Biochemist: The target is a toxin from Pseudomonadota: MPANSLTSYWLTPAAQNDLEDIWLYTAERWSAAQADRYTDILEDTLERLLFMPEMARERREFDPPVRIHPSAEHLIIYRAVDSHLAILRILGAGQDWQAILRAADQ

The starting nanobody, numbered sequentially along its chain, is: QVQLQESGGGLVQAGGSLRLSCTTSGFTPDRYTMSWFRQAPGEEREFVGAIYSRTGDTDYADSVKGRFTISRDNAKNTFYLQMNSLKTEDTAVYYCAKREFIRSGTIVESTDYWGQGTQVTVSS

The two are predicted to dock like this:
């Protein structure tokens, strides 16, 4: 076990909805098989973040601070909380993700 | 029961190369990560690198990037750590580890399995 590795991750309700929306969009545009492959890439990134949760710098311009890590065409928004990784959002890199995150601050 | 066994450790001069092997049993072909860790005397166990089962992607600690390479041979259920340009600070017991993932609703938890370790000594 690496010194800062974590043993589990948890998707918030918002992140769960984000992931479901990504699957549905991808399946409608291409196929269910491609949607499965794409969401597997996103989930593989979550597993990588468990080993190295500090790969991305802490963004203190948000309260509470978050970390942001790219995966394919999306950004994984997360925090380390105790011994768990909390996955807060999974947002398209082309979305106005900064506005979305600032609205959640409120 | 998952079992892991490392081999290939030994004494090597600085600048030299060594290849470690990790043979595993009890694999499932689902989500898992194979990784290498090391521990020098008096130090905490340090992450060296990992290979992810589904994509074959690899990650490495900064201290070994460009010098160490992880690979696998699925036919032999064996994972390798190729160590090049070895330095005296690479001296440690090297451990192979497997992390398996289990989903329970919105939570994904992991379980780790460890090998017994193999000594690598890099002399100046």
């Amino acid at each position: 076990m690496p010194a800062n590795s974590l043993t589990s991750y948890w998707l918030t309700p918002a992140a769960q909805n984000d992931l479901e929306d990504i699957w549905l969009y991808t399946a409608e545009r291409w196929s269910a098989a491609q949607a499965d492959r794409y969401t597997d890439i996103l989930e593989d990134t979550l597993e990588r973040l468990l080993f190295m949760p500090e790969m991305a710098r802490e963004r203190r311009e948000f309260d509470p601070p978050v970390r942001i890590h790219p995966s394919a065409e999306h950004l994984i928004i997360y925090r380390a909380v105790d011994s768990h990784l909390a996955i807060l959002r999974i947002l398209g890199a082309g979305q106005d993700w900064q506005a979305i995150l600032r609205a959640a601050d409120q | 029961q998952v079992q892991l066994q490392e081999s290939g450790g030994g004494l090597v001069q600085a600048g030299g190369s060594l290849r470690l092997s990790c043979t595993t049993s009890g694999f499932t072909p689902d989500r898992y990560t194979m990784s290498w860790f090391r521990q020098a005397p008096g130090e905490e166990r340090e992450f060296v690198g990992a290979i992810y089962s589904r994509t074959g992607d690899t990650d490495y600690a900064d201290s070994v990037k460009g010098r160490f390479t992880i690979s696998r041979d699925n036919a032999k259920n064996t994972f390798y750590l190729q160590m090049n340009s070895l330095k005296t600070e690479d001296t440690a017991v090297y451990y192979c580890a497997k992390r398996e993932f289990i989903r329970s609703g919105t939570i994904v938890e992991s379980t780790d399995y460890w090998g017994q370790g193999t000594q690598v000594t890099v002399s100046s």

Structural biologist: Every structure and binding outcome discussed here is computed rather than measured.

Biochemist: What does T33I+R99S do to the nanobody?

Structural biologist: The pair is favored by the calculation and becomes the parent sequence. In CDR1, Ile33 rests against the target's Phe51, as threonine does. In CDR3, Ser99 gives up arginine's hydrogen bond to the target's Leu6 backbone and most of its contact with Phe51. The more hydrophobic isoleucine may suit that aromatic ring, but this design alone cannot separate the two changes.

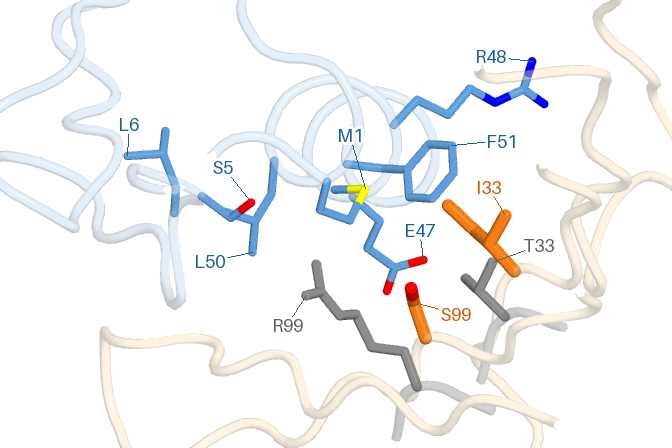
T33I+R99S, with old side chains gray, new ones orange and target residues, including Leu6 and Phe51, blue. Here and below, any dashes link polar atoms that lie close in one sampled model; the description keeps to bonds found in a majority of the models.

Biochemist: How about V108L in CDR3?

Structural biologist: That is a large predicted loss, so valine stays. Either residue pairs its backbone with the target's Tyr9 and lies against it, while leucine also reaches the target's Glu47. The design gains hydrogen bonds elsewhere too, so the contacts do not explain the loss. Leucine's longer shape may fit this site poorly.

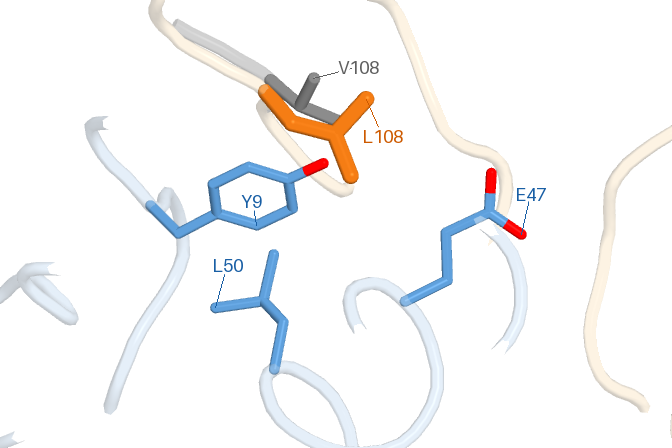
V108L beside target residues Tyr9, Glu47 and Leu50.

Biochemist: And T106M, in the same loop?

Structural biologist: The score is essentially unchanged, and the parent sequence keeps threonine. Thr106 only grazes the target in this model, whereas methionine settles against the target's Gln16. A hydrophobic side chain probably has little to gain from that polar neighbor.

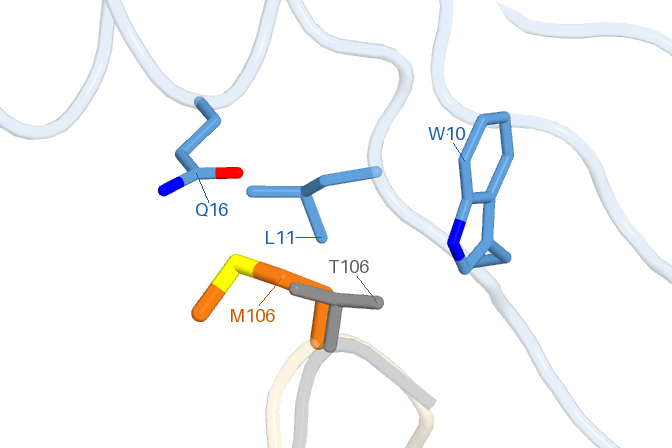
T106M with target residues Trp10, Leu11 and Gln16.

Biochemist: What happens with F101K, also in CDR3?

Structural biologist: It is strongly disfavored by the calculation and is dropped. Phe101 lies against the target's Glu47 and Leu50. Lysine might seem a natural partner for the glutamate, but the variant cannot be placed reliably on the target, so its contacts are unknown. The site may need the broad nonpolar face of a ring.

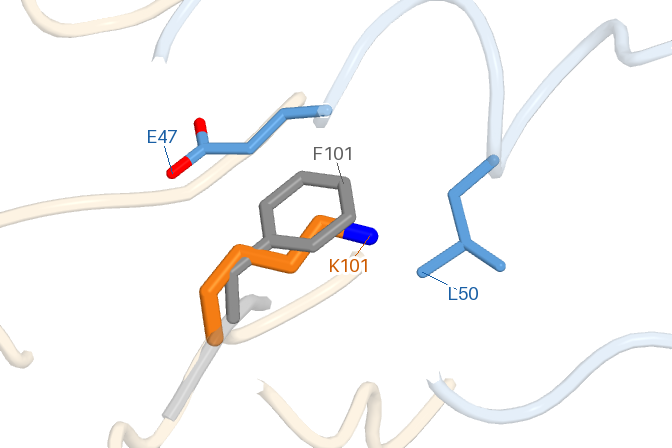
F101K near target residues Glu47 and Leu50.

Biochemist: How does S110T fare, further along CDR3?

Structural biologist: It is expected to enhance affinity and joins the parent sequence. Like serine, Thr110 pairs backbone to backbone with the target's Thr7 and touches its Leu50, but it adds another hydrogen bond to the Thr7 backbone. Threonine's branched side chain favors extended conformations, which may steady this pairing. Elsewhere, the binder's Arg31 gains a hydrogen bond to the target's Asp40 backbone.

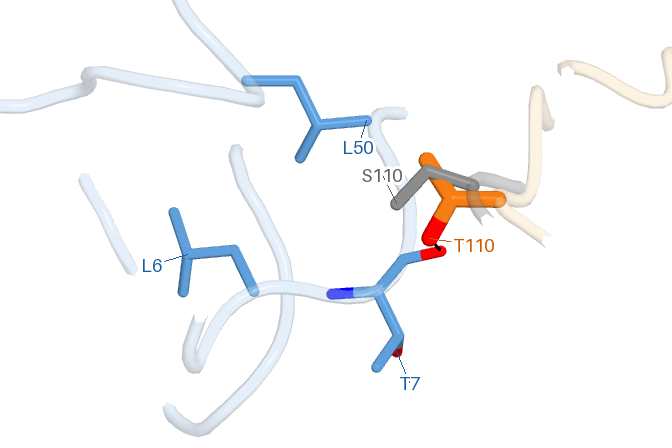
S110T alongside target residues Leu6, Thr7 and Leu50.

Biochemist: What about E109G next door?

Structural biologist: This design is inferior by the score, so Glu109 remains. Glutamate leans on the target's Ser8, which glycine hardly reaches. Hydrogen bonds from the binder's Thr106 to the target's Leu11 and from Thr110 to the target's Thr7 are also lost, although Thr110 keeps its backbone pairing. Glycine's flexibility plausibly loosens this stretch of CDR3.

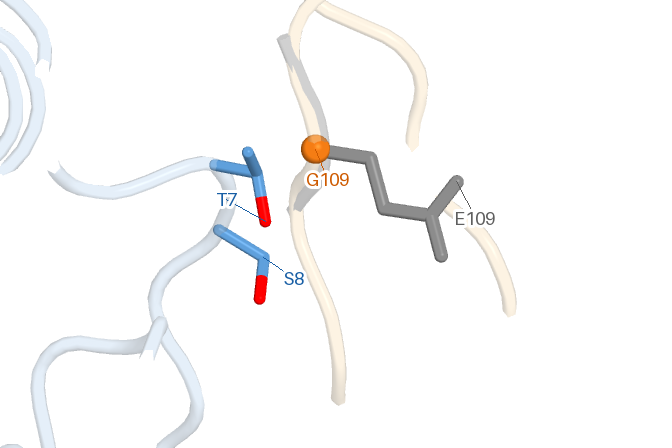
E109G opposite target residues Thr7 and Ser8.

Biochemist: Moving to CDR2, what does T55R do?

Structural biologist: It is expected to reduce affinity and is not kept. Threonine sits against the target's Asp44, and arginine turns that contact into a salt bridge. However, the binder's Thr106 and Ile107 lose their contacts with the target's Leu11 and Trp10, and its Arg31 loses the hydrogen bond to the target's Asp40. The new charge pair may not repay those disturbances.

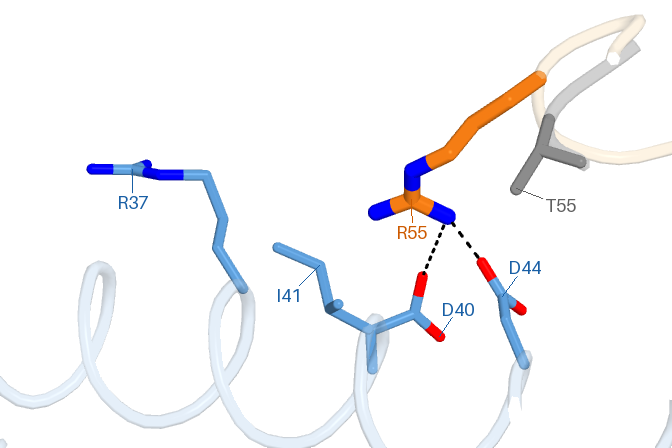
T55R with target residues Asp40, Ile41 and Asp44.

Biochemist: And Y52D, in that same loop?

Structural biologist: The calculation strongly disfavors it, so tyrosine stays. Tyr52 lies against the target's Arg48. Aspartate could in principle pair with that charge, but no dependable model of the complex emerges. Since the binder's Asp57 and Asp59 already offer Arg48 acidic partners, an aromatic surface may be worth more here than another acid.

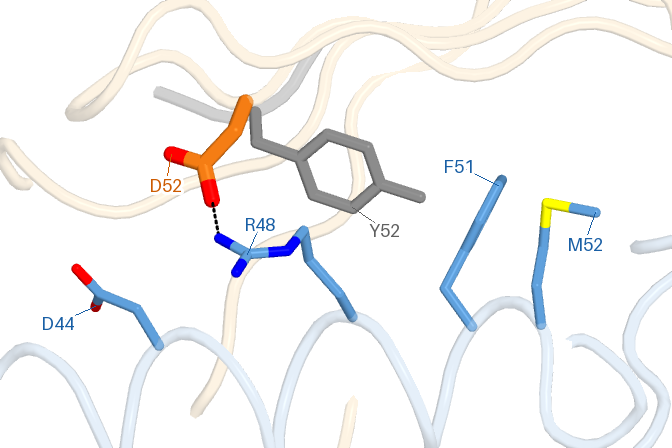
Y52D among target residues Asp44, Arg48, Phe51 and Met52.

Biochemist: What about S99R, which restores the starting residue?

Structural biologist: It is a predicted gain and is carried forward. Serine scarcely reaches the target, while Arg99 contacts the target's Met1 and Phe51 and hydrogen bonds to its Ser5 and Leu6 backbone. The binder's Phe37 and Asp112 also pick up Met1. Arginine's length and polar tip seem to secure the target's N-terminus. This suggests that Ile33 drives the gain in T33I+R99S, though the backgrounds differ at position 110.

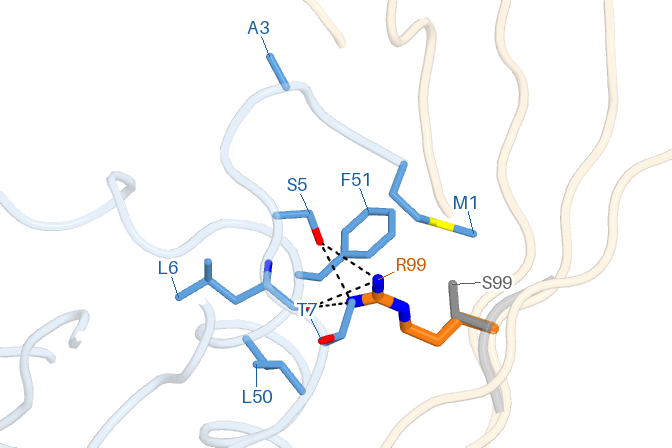
S99R with target residues including Met1, Ser5, Leu6 and Phe51.

Biochemist: How does V108W compare with that parent sequence?

Structural biologist: It is far inferior by the score and is set aside. Tryptophan preserves valine's backbone pairing and contact with the target's Tyr9 and extends to its Leu11. Meanwhile, the binder's Arg103 loses its salt bridge to the target's Glu43. As with leucine, the extra bulk may shift the loop out of its preferred position.

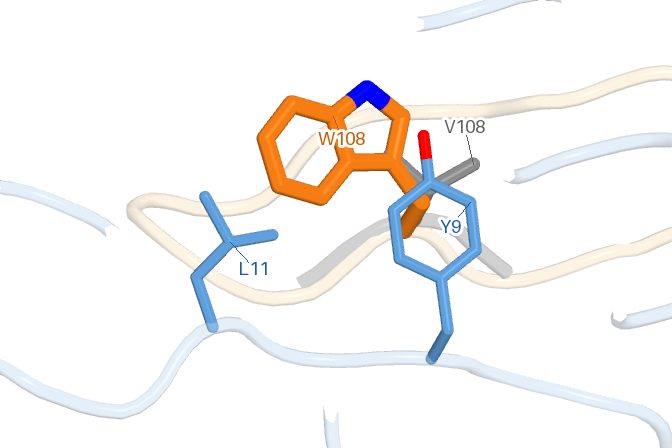
V108W beside target residues Tyr9 and Leu11.

Biochemist: What is the effect of R31Y in CDR1?

Structural biologist: Affinity is expected to fall sharply, so Arg31 is retained. Arginine forms salt bridges with Asp40, Glu43, Asp44 and Glu47, an acidic face of a target helix. Tyrosine merely brushes Asp40 and Glu47. The binder's Arg54 switches its salt bridging from Asp44 to Asp40 and Glu43, but apparently cannot make up for the missing positive charge.

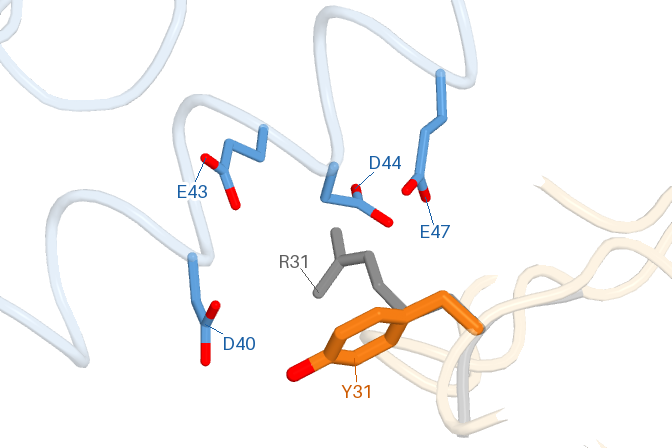
R31Y facing target residues Asp40, Glu43, Asp44 and Glu47.

Biochemist: And the combination S35W+F101Y?

Structural biologist: Together they give a large predicted loss, and neither is kept. In CDR1, Trp35 presses on the target's Met1 and Phe51, which serine only skims. Tyr101 keeps phenylalanine's contact with the target's Glu47 and adds a hydrogen bond to its backbone. Yet the binder's Phe37 and Asp112 lose hold of the target's N-terminus. Tryptophan may crowd that region, but either change could be responsible.

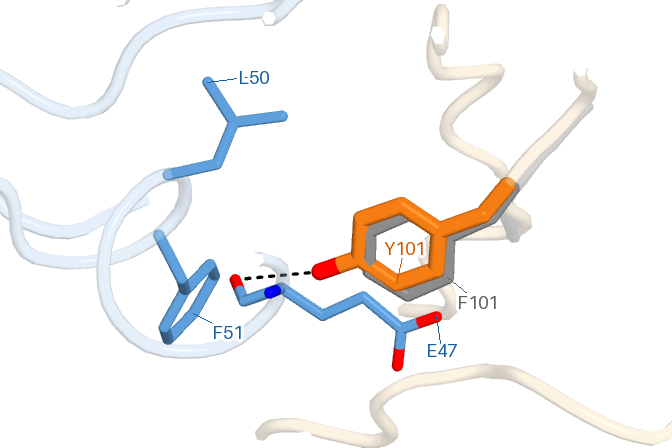
The F101Y change with target residues Glu47, Leu50 and Phe51.

Biochemist: What does T58A do in CDR2?

Structural biologist: The calculation shows no real preference, so the parent sequence stands. Both threonine and alanine sit at the fringe of the target's Arg48. The binder's neighboring Asp57 loses its salt bridge to Arg48 at no evident cost, perhaps because Asp59 still supplies one.

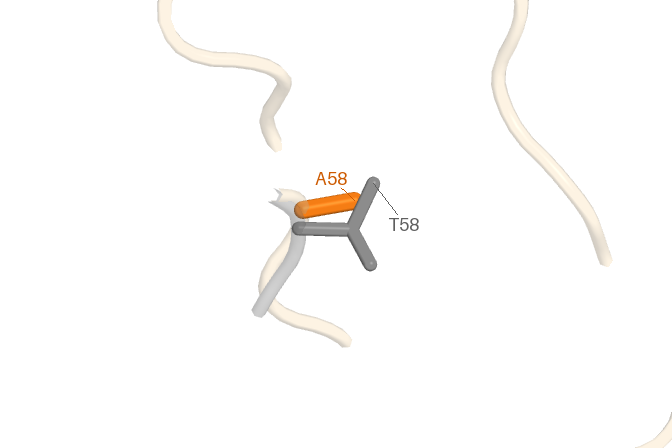
T58A, with no target residue close enough to be drawn.

Biochemist: And T58E at the same position?

Structural biologist: It also comes out about level by the score, and threonine stays. Glutamate makes only marginal contact with the target's Arg48, just as threonine does, and forms no salt bridge. Together with alanine, it suggests that this side chain contributes little to the interface.

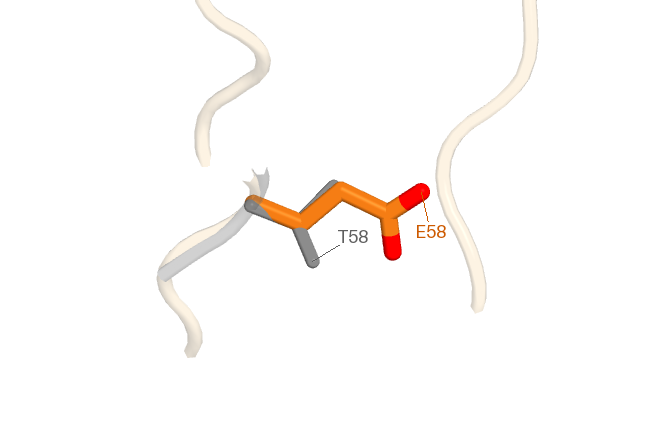
T58E, with no target residue near enough to appear.

Biochemist: How does I33V fare in CDR1?

Structural biologist: Predicted affinity is about the same, so isoleucine remains. The smaller valine still meets the target's Phe51, although the binder's Ala50 loses touch with that ring and other contacts rearrange. Either branched hydrophobic residue seems adequate here.

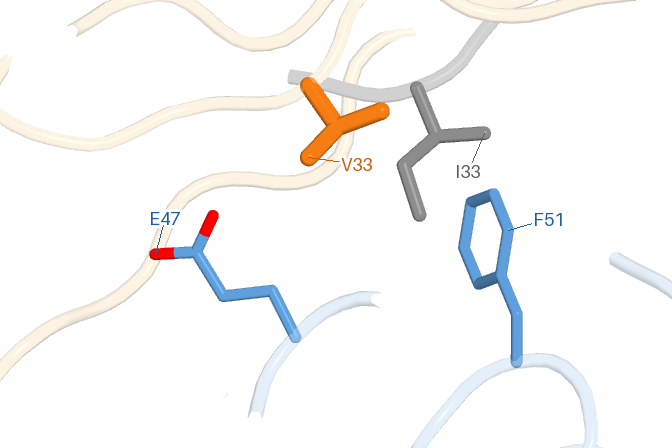
I33V near target residues Glu47 and Phe51.

Biochemist: What about R31S?

Structural biologist: It is disfavored by the calculation and is not adopted. Serine hydrogen bonds to the target's Glu47 but cannot replace arginine's salt bridges across the acidic helix. The binder's Arg54 again switches to the target's Asp40 and Glu43. With both a small and a large neutral residue falling short, the position appears to need charge and reach.

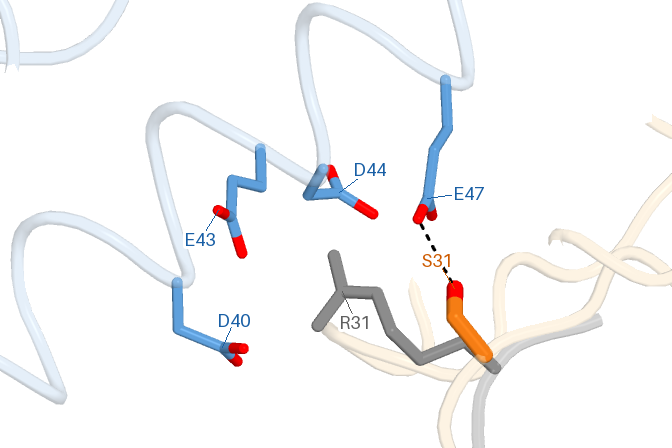
R31S opposite target residues Asp40, Glu43, Asp44 and Glu47.

Biochemist: And V108T in CDR3?

Structural biologist: This change is expected to reduce affinity greatly, so valine is kept. Threonine has nearly the same shape and retains both the backbone pairing and the contact with the target's Tyr9, so the local contacts offer no explanation. Elsewhere, the binder's Thr106 leaves the target's Gln16. Burying a hydroxyl in place of a methyl may be costly, which would make this position sensitive to polarity as well as size.

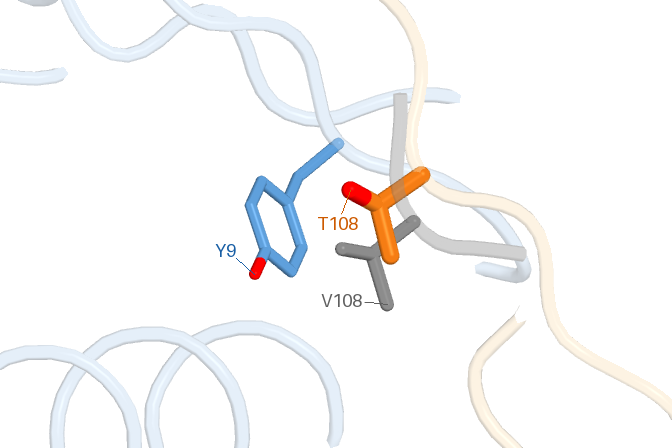
V108T beside the target's Tyr9.

Biochemist: Which design is best overall?

Structural biologist: The one carrying T33I+S110T, with Arg99 restored, is far superior to the start by the score, and its interface is modelled with confidence. Its sequence is: QVQLQESGGGLVQAGGSLRLSCTTSGFTPDRYIMSWFRQAPGEEREFVGAIYSRTGDTDYADSVKGRFTISRDNAKNTFYLQMNSLKTEDTAVYYCAKREFIRSGTIVETTDYWGQGTQVTVSS

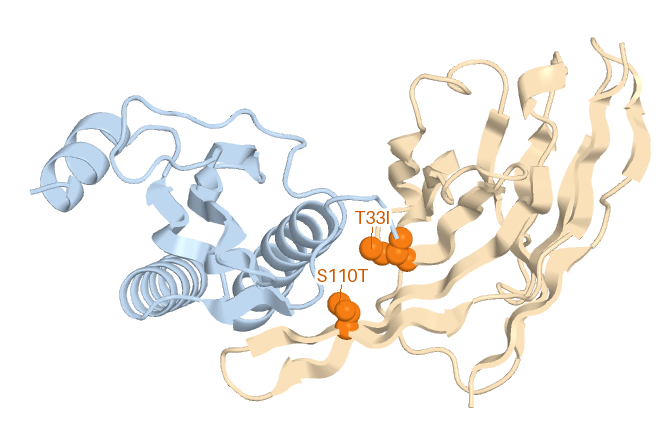
The final complex, with the target pale blue, the binder pale orange and the side chains changed by T33I+S110T as orange spheres.

Biochemist: So what does this target want from a binder?

Structural biologist: The predictions favor positive charge against the target's acidic helix, notably from the binder's Arg31, supported by Arg54 and Arg103. Along that helix, they favor the binder's aromatic Phe101 against the target's Glu47, and its Tyr52, with acidic neighbors, against the target's Arg48. The target's Phe51 appears to suit isoleucine or valine at binder position 33, while Arg99 links that patch to the target's N-terminus.

They also favor a CDR3 that pairs its backbone with the target from Thr7 to Leu11, using small, nonpolar Val108 and branched Thr110. Binder positions 58 and 106 tolerate the changes tried. The changes to avoid are neutral residues at 31, charged replacements for the rings at 52 and 101, extra bulk or polarity at 108, glycine at 109, arginine at 55 and the S35W+F101Y pair. In these predictions, an added contact often fails to pay when it comes with the loss of existing ones.